The target is the anti-anti-sigma regulatory factor (antagonist of anti-sigma factor) from Thermaerobacter.

Target sequence: MDDVLQLPAGSGHRLLLNGDLDFERAERIAAALQRYAGGPVVLDLSRCQFIDSTGIGVLVDALRSYAARGIEVTAVRVRPAVFEVLEIVGAVDVFGRGLFEIVLDEGEDA

Starting minibinder sequence: MSVERARRLFREEAEKYREMFRAKVSDEELLRIVERIIRRYEEYNEEKLERMKAEGASDEKVLIEGLVKPVKFLNDLYKAVEERLRRNQ

A model of the two together, with the target as the first chain:
């Protein structure tokens, strides 16, 4: 099963992370996020129950990379527990609270 | 480094950080949030350590992924809370 699923979403795509953004997946997820070069993107972390320092770095680097490359990120979908971490470490303030969509349920792969 | 030693050392570090947070933060709601984050990370790290043990991970991988990086997360969290409190002075 792939670590990142690329799904159609409007004129762009939804990149669904298939599990926690953790030490085991971080490098593969980072590579997959960097390879994306399409239209507007939704970063979907709704299957991510936990994020560590490595994973935070991967997310932050991807958001900065997309901004530098002119790729619009329309939403970052996160579960409450992950949002709490991102808020405390300052990522929510840096990227804007309106970018984050707090979700309670699973990300669908269709 | 053995998984059991990494587990013990990380638990000791997590408790040290809990003490540091209690000394630094007077806001009870912020303390509850921080404690929830630490507890969830301890649970996650325990699962990670068990997977590494079952997979026969090298001593170096256990040290880095089971202790060094997890402790770095605790330190980064503490620094983030310090910065938050400084902005609110």
């Amino acid at each position: 099963m792939d670590d990142v699923l690329q799904l159609p979403a409007g004129s762009g795509h939804r990149l669904l992370l298939n599990g926690d953004l953790d030490f085991e997946r971080a490098e593969r997820i980072a590579a997959a996020l960097q390879r994306y070069a399409g239209g507007p993107v939704v970063l979907d972390l709704s299957r991510c129950q936990f994020i560590d320092s490595t994973g935070i770095g991967v997310l932050v680097d991807a958001l900065r990379s997309y901004a530098a490359r002119g790729i619009e990120v329309t939403a970052v979908r996160v579960r409450p527990a992950v949002f709490e971490v991102l808020e405390i470490v300052g990522a929510v303030d840096v990227f804007g609270r309106g970018l984050f969509e707090i979700v309670l349920d699973e990300g669908e792969d269709a | 480094m053995s998984v059991e030693r990494a587990r013990r050392l990380f638990r000791e570090e997590a408790e040290k950080y809990r003490e540091m947070f209690r000394a630094k933060v007077s806001d009870e709601e912020l303390l509850r949030i921080v404690e929830r984050i630490i507890r969830r990370y301890e649970e996650y790290n325990e699962e990670k350590l068990e997977r590494m043990k079952a997979e026969g991970a090298s001593d170096e991988k256990v040290l880095i992924e089971g202790l060094v990086k997890p402790v770095k997360f605790l330190n980064d969290l503490y620094k983030a809370v310090e910065e938050r409190l400084r902005r609110n002075q």

Every structure and binding effect here is predicted by computation, and none is an experimental measurement.

## Mutant 1: I37→W

The binder's I37, on helix 2, rests against the target's E84 and V85. What is your verdict on I37→W: tighter, looser, or the same binding?

Prediction: Looser. The mutant cannot be placed on the target with confidence, so there are no new contacts to inspect. Tryptophan is probably too bulky for this spot against a target helix. The starting sequence remains the working design.

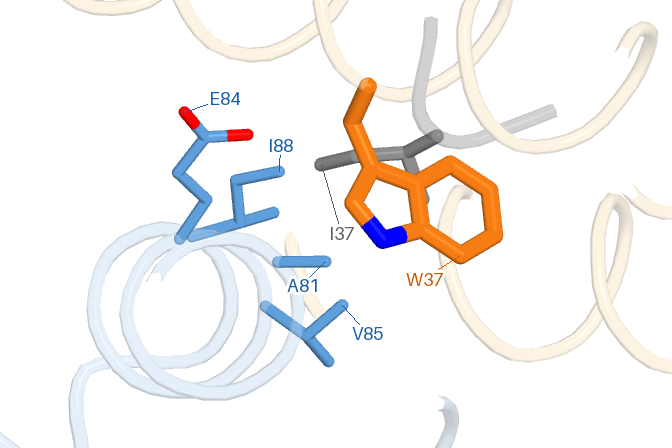
I37→W beside the target's A81, E84, V85 and I88, with the old side chain gray, the new one orange and target residues blue. Dashes in these pictures mark polar contacts in a single prediction; the text follows the consensus of the predictions, so the two can differ.

## Mutant 2: K72→N

On binder helix 3, K72 only grazes the target's S53. Would K72→N be worth keeping for binding?

Prediction: Not especially; binding barely changes. Asparagine finds no lasting partner, although elsewhere the binder's R84 gains a salt bridge to the target's E87. Position 72 seems to contribute little, and the working design keeps lysine.

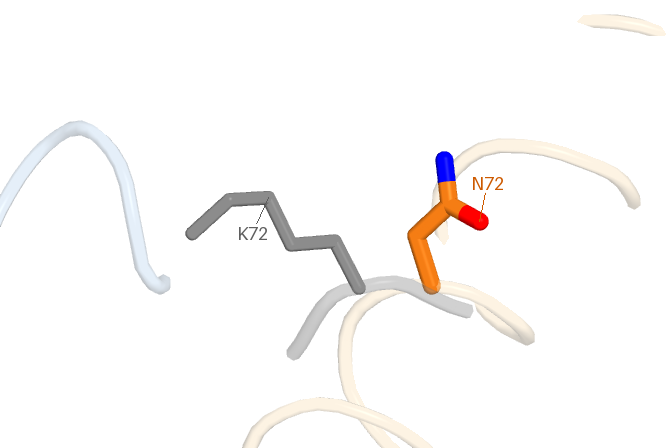
K72→N, with no target residue near enough to be drawn.

## Mutant 3: K69→V

K69, also on binder helix 3, just brushes the target's T54. Is binding lower or higher after K69→V?

Prediction: Much higher. Valine packs against the target's F23. A compact nonpolar side chain can cover an aromatic ring without drawing a charge out of water, which likely explains the gain. K69→V enters the working design.

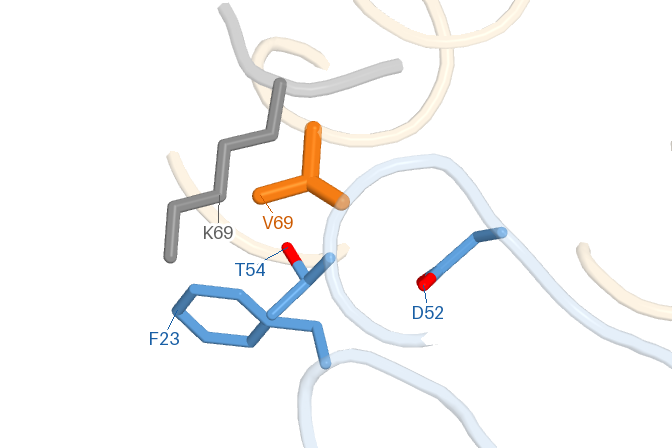
K69→V with the target's F23, D52 and T54.

## Mutant 4: Y44→W

Y44, on binder helix 2, hydrogen-bonds to the target's loop residue D22 and lies against both D22 and F50. Does Y44→W make binding tighter, looser, or the same?

Prediction: Far looser. No reliable bound arrangement emerges. The larger double ring may be unable to fit against these loops while offering a hydrogen bond in the same direction. Tyrosine stays.

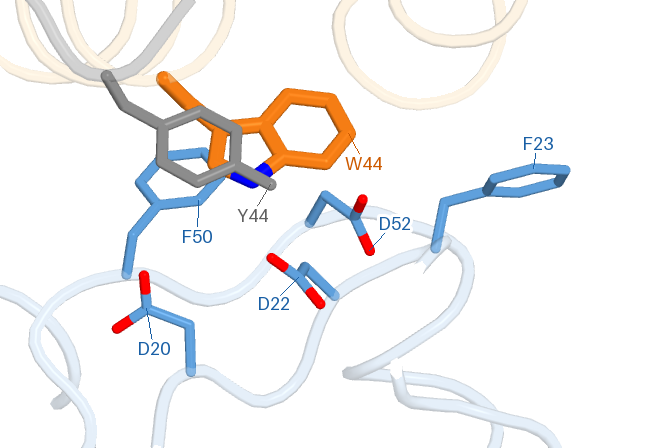
Y44→W, laid onto the working design's pose, with the target's D20, D22, F23, F50 and D52.

## Mutant 5: I33→R + E47→R

On binder helix 2, I33 leans on the target's I88, while E47 has no regular partner. If I33→R + E47→R were adopted, would the pair be worth keeping?

Prediction: Yes, binding improves greatly. R33 still touches the target's I88 and forms salt bridges with its E84 and E87. The binder's I37 also reaches I88, and its R84 pairs with E87.

Arginine plausibly suits this acidic helix, offering a charged tip on a stem that can pack. R47 makes no lasting contact but might help through longer-range attraction, so neither substitution can claim the gain alone. Both join the working design.

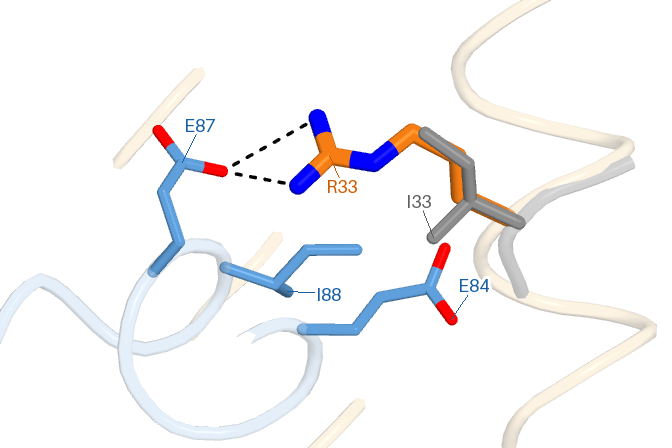
I33→R with the target's E84, E87 and I88.

## Mutant 6: Y41→A

Y41, on binder helix 2, sits against the target's F50. Is binding lower or higher after Y41→A?

Prediction: Higher. Alanine still touches F50, and the binder's F73 gains contact with the target's V85, though R33 loses its salt bridge to the target's E84. Removing the ring may let neighboring side chains settle more comfortably. The working design takes on Y41→A.

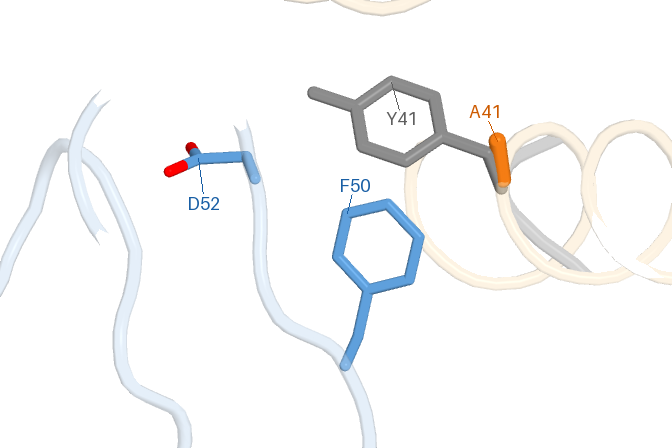
Y41→A with the target's F50 and D52.

## Mutant 7: A41→L + Y44→H

The binder's A41 and Y44 both touch the target's F50, and Y44 also packs with and hydrogen-bonds to its D22. Your verdict on A41→L + Y44→H: tighter, looser, or the same?

Prediction: About the same. Both new residues preserve those contacts. The binder's R33 regains its bridge to the target's E84, while its I37 and F73 lose the target's I88 and F50, respectively. Position 41 apparently has room for leucine, at least alongside histidine. Neither substitution is kept.

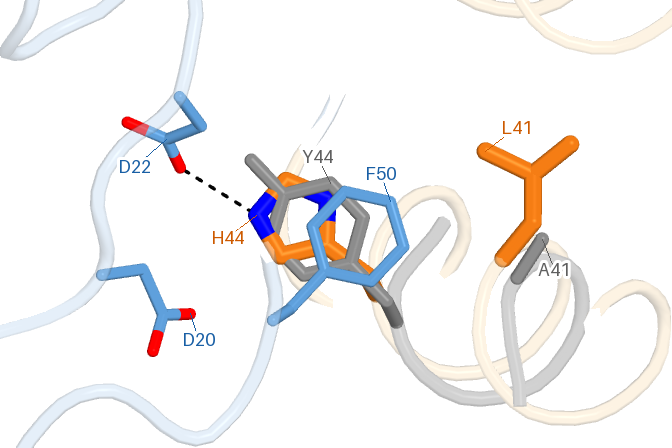
A41→L + Y44→H with the target's D20, D22 and F50.

## Mutant 8: R33→N

The binder's R33 now lies against the target's E84 and forms a salt bridge with its E87. Would R33→N be worth adopting?

Prediction: Not especially; binding hardly moves. N33 and the binder's L30 both settle against the target's I88, perhaps making up for the lost charge pair. A salt bridge from position 33 therefore looks dispensable, though the working design retains arginine.

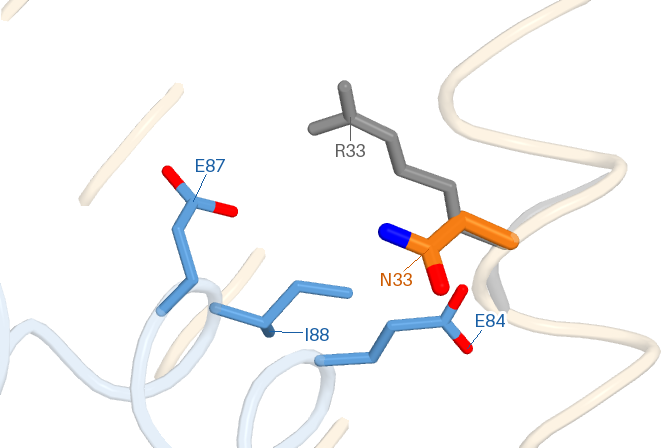
R33→N with the target's E84, E87 and I88.

## Mutant 9: K72→S + D76→E

On binder helix 3, K72 skims the target's S53, and D76 hydrogen-bonds to it. Is binding lower or higher after K72→S + D76→E?

Prediction: Neither; essentially the same. Serine remains a marginal contact, and glutamate touches S53 without the hydrogen bond. The binder's R33 adds a bridge to the target's E84. The lost bond seems either minor or easily offset. The pair is not carried forward.

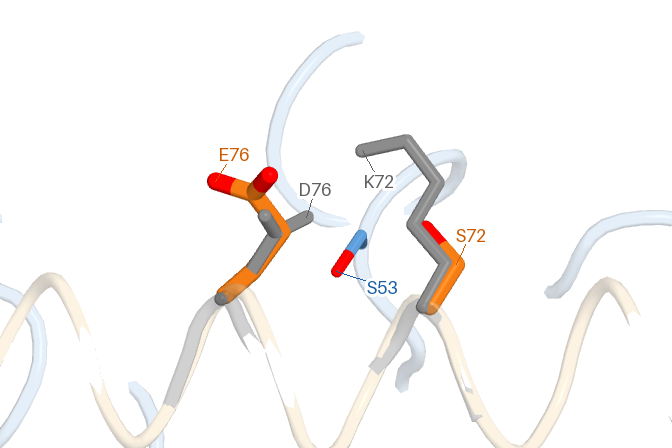
K72→S + D76→E with the target's S53.

## Mutant 10: Y44→H

Recall that the binder's Y44 packs against the target's D22 and F50 and hydrogen-bonds to D22. With Y44→H alone, is binding tighter, looser, or the same?

Prediction: About the same. Histidine does both jobs, suggesting that a single ring with a hydrogen-bond donor suffices. At the target's I88, the binder's L30 gains contact as I37 loses it, and the binder's R33 stops touching the target's E84. The working design is unchanged.

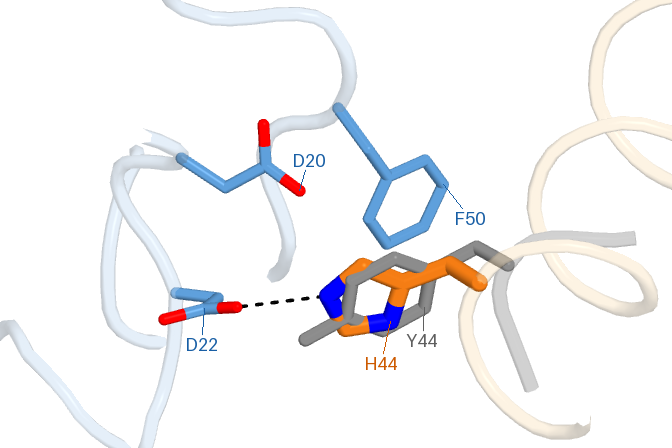
Y44→H with the target's D20, D22 and F50.

## Mutant 11: F73→R

F73, on binder helix 3, nestles among the target's F50, D52 and V85. If F73→R were adopted, would it be worth keeping?

Prediction: No, binding declines sharply. Arginine keeps touching F50 and D52 and forms a salt bridge with D52, but loses V85. Among other shifts, the binder's A41 leaves F50, and its K48 replaces R51 as partner to the target's E24. A salt bridge probably cannot repay the cost of putting a charge in this largely nonpolar site. Phenylalanine stays.

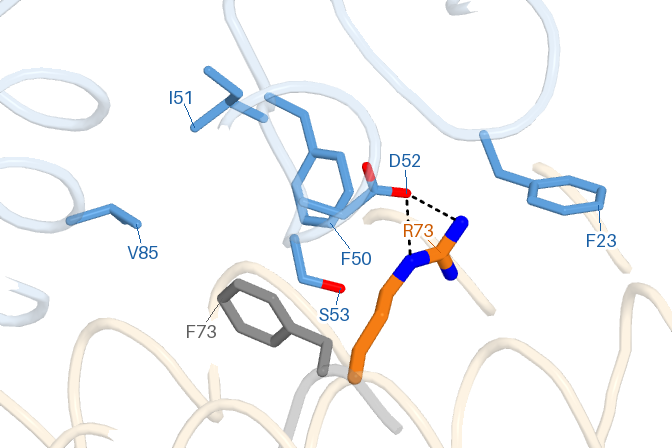
F73→R with the target's F23, F50, I51, D52, S53 and V85.

## Mutant 12: Y44→H + E50→P

The binder's Y44 engages the target's D22 and F50, while E50, further along binder helix 2, has no stable contact. Is binding lower or higher after Y44→H + E50→P?

Prediction: Neither; much the same. Histidine again preserves the packing and hydrogen bond, proline finds no partner, and the binder's R47 gains a salt bridge to the target's D20. Proline usually strains a helix, and the contacts do not explain why it is tolerated. Both substitutions are set aside.

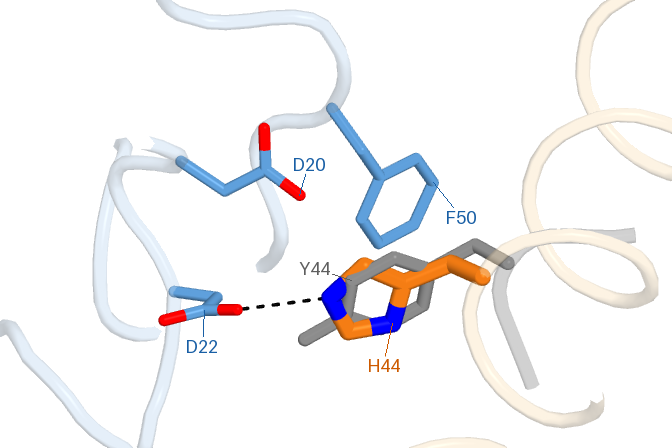
Y44→H with the target's D20, D22 and F50.

## Mutant 13: R40→K + F73→I

R40, on binder helix 2, touches the target's A81 and pairs with its E84; the binder's F73 meets the target's F50, D52 and V85. Your verdict on R40→K + F73→I: tighter, looser, or the same?

Prediction: Far looser. Lysine keeps A81 but drops the salt bridge, and isoleucine misses V85. The binder's E65 and V69 both lose the target's F23, although its L30 and R33 gain contacts. Helix 3 may sit differently without the aromatic ring, but either substitution could be responsible. Neither is kept.

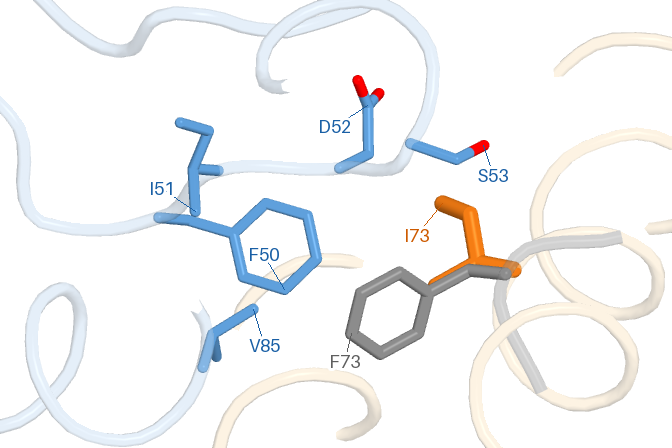
F73→I with the target's F50, I51, D52, S53 and V85.

## Mutant 14: I37→F + E65→L

The binder's I37 fits against the target's E84, V85 and I88, and E65, on binder helix 3, touches the target's F23. Would I37→F + E65→L be worth keeping?

Prediction: No, binding declines. F37 retains V85 but trades E84 and I88 for the target's F50, while the binder's F73 loses V85. L65 touches the target's F23 and E24. Together with the earlier tryptophan, this hints at crowding at position 37, though leucine may contribute. The working design stays as it is.

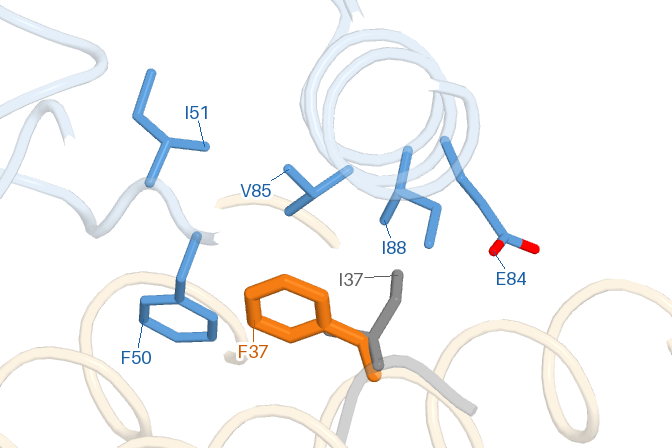
I37→F with the target's F50, I51, E84, V85 and I88.

## Mutant 15: I64→K

I64, on binder helix 3, has no consistent contact with the target. Is binding lower or higher after I64→K?

Prediction: Neither; essentially unchanged. Lysine reaches the target's F23, but a flexible chain at the rim of the interface probably adds little. The substitution is left out.

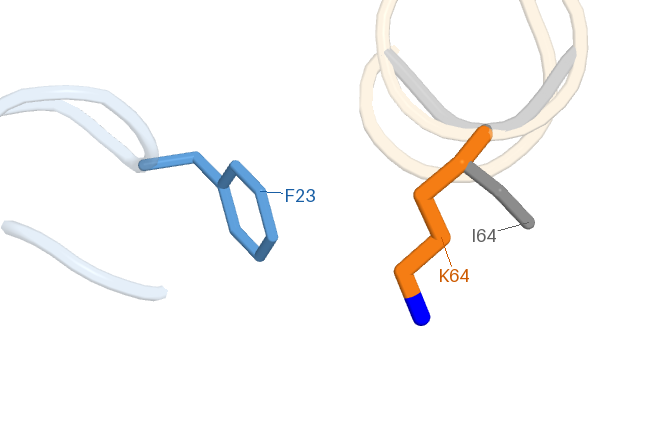
I64→K with the target's F23.

## Mutant 16: R51→K + L77→K

R51, on binder helix 2, forms a salt bridge with the target's E24, and L77, on helix 3, lightly touches the target's I88. Does R51→K + L77→K make binding tighter, looser, or the same?

Prediction: Far looser. The complex cannot be modelled with confidence. Lysine at 51 preserves the charge, whereas lysine at 77 replaces a nonpolar residue that may support the binder's fold. The latter is the likelier cause, but neither is tested alone. Both are dropped.

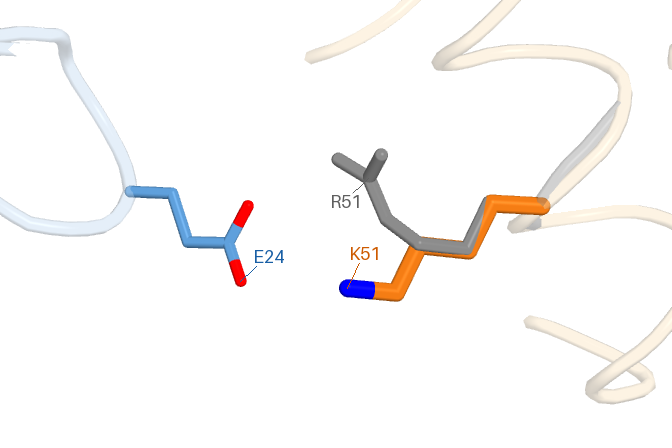
R51→K, laid onto the working design's pose, with the target's E24.

## Mutant 17: F73→Y

Return to the binder's F73, set against the target's F50, D52 and V85. If F73→Y were adopted, would it be worth keeping?

Prediction: Not especially; binding barely changes. Tyrosine holds F50 and D52 but loses V85, and the binder's R33 bridges to the target's E84. Arginine and isoleucine also lose V85, so the aromatic ring seems more important than that particular contact. The working design keeps phenylalanine.

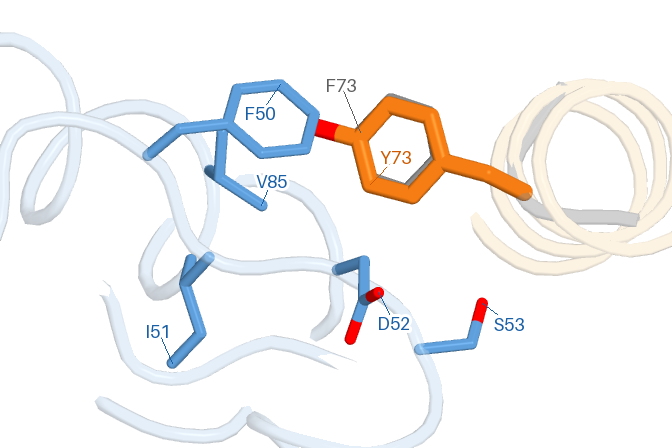
F73→Y with the target's F50, I51, D52, S53 and V85.

## Mutant 18: R33→L + A41→R

The binder's R33 touches the target's E84 and pairs with its E87, while the binder's A41 meets the target's F50. Is binding lower or higher after R33→L + A41→R?

Prediction: Much lower. Leucine packs against the target's E84 and I88 without a salt bridge, and R41 still touches F50. Despite new contacts elsewhere, the binder's I37 and F73 lose the target's E84 and V85, respectively. Since position 33 tolerates uncharged asparagine, suspicion falls on the bulky charge at 41, though no mutant isolates it. The pair is not adopted.

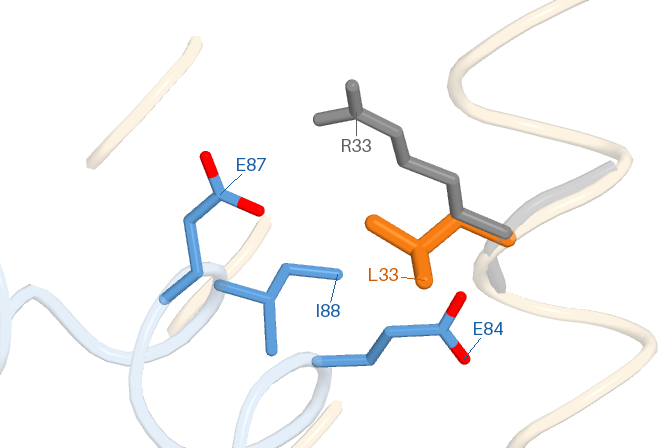
R33→L with the target's E84, E87 and I88.

## Mutant 19: R36→K

R36, on binder helix 2, forms a salt bridge with the target's E84. Your verdict on R36→K: tighter, looser, or the same?

Prediction: About the same. Lysine makes no lasting contact. The binder's I37 and R40 also let go of E84, while its R33 switches from packing against that residue to a salt bridge. Neighboring arginines may be able to cover for one another. R36 stays.

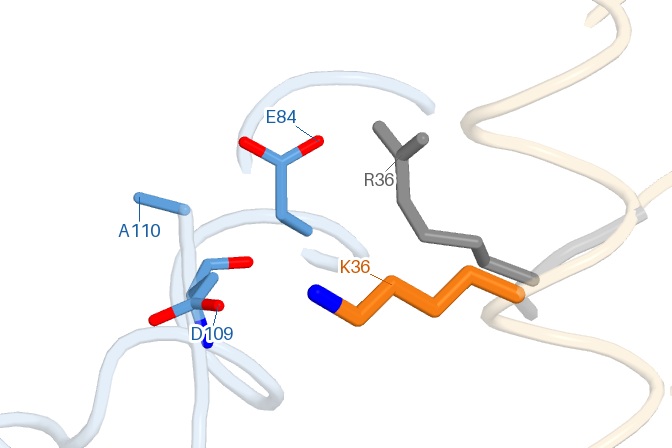
R36→K with the target's E84, D109 and A110.

## What the target wants from a binder

The best design overall is mutant 6, carrying I33→R + Y41→A + E47→R + K69→V. It is predicted to bind far better than the start, with a confidently modelled interface.

Final sequence: MSVERARRLFREEAEKYREMFRAKVSDEELLRRVERIIRRAEEYNERKLERMKAEGASDEKVLIEGLVVPVKFLNDLYKAVEERLRRNQ

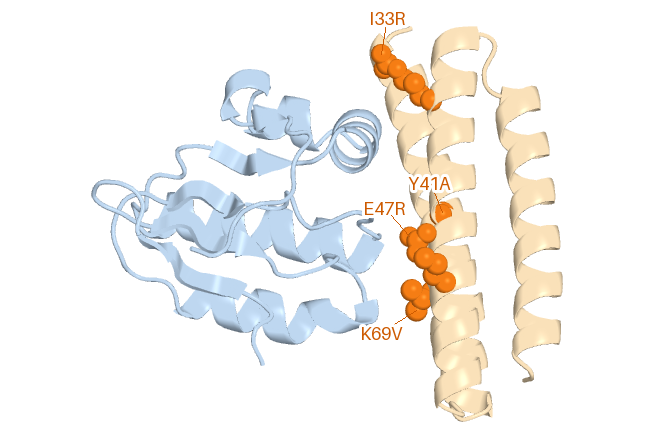
The whole final complex, with the target pale blue, the binder pale orange and side chains that differ from the start as orange spheres.

The predictions favor a nonpolar center built from binder helices 2 and 3. It has valine at 69 against the target's F23, phenylalanine or tyrosine at 73 against its F50 and D52, and isoleucine at 37 against its V85 and I88. Binder position 41 does better with alanine than tyrosine, and leucine appears tolerable. Position 44 suits tyrosine or histidine, rings that can hydrogen-bond to the target's D22.

Around that center, the modelled interface meets acid with base: binder arginines at 33, 36, 40 and 84 face the target's E84 and E87, and the one at 51 faces its E24. The individual bridges from 33 and 36 appear replaceable, and the substitutions tried at binder positions 64, 72 and 76 matter little.

The predictions disfavor tryptophan at binder positions 37 and 44 and arginine at 73. Less certainly, because each comes with a second substitution, they also argue against phenylalanine at 37, arginine at 41, isoleucine at 73 and lysine at 77.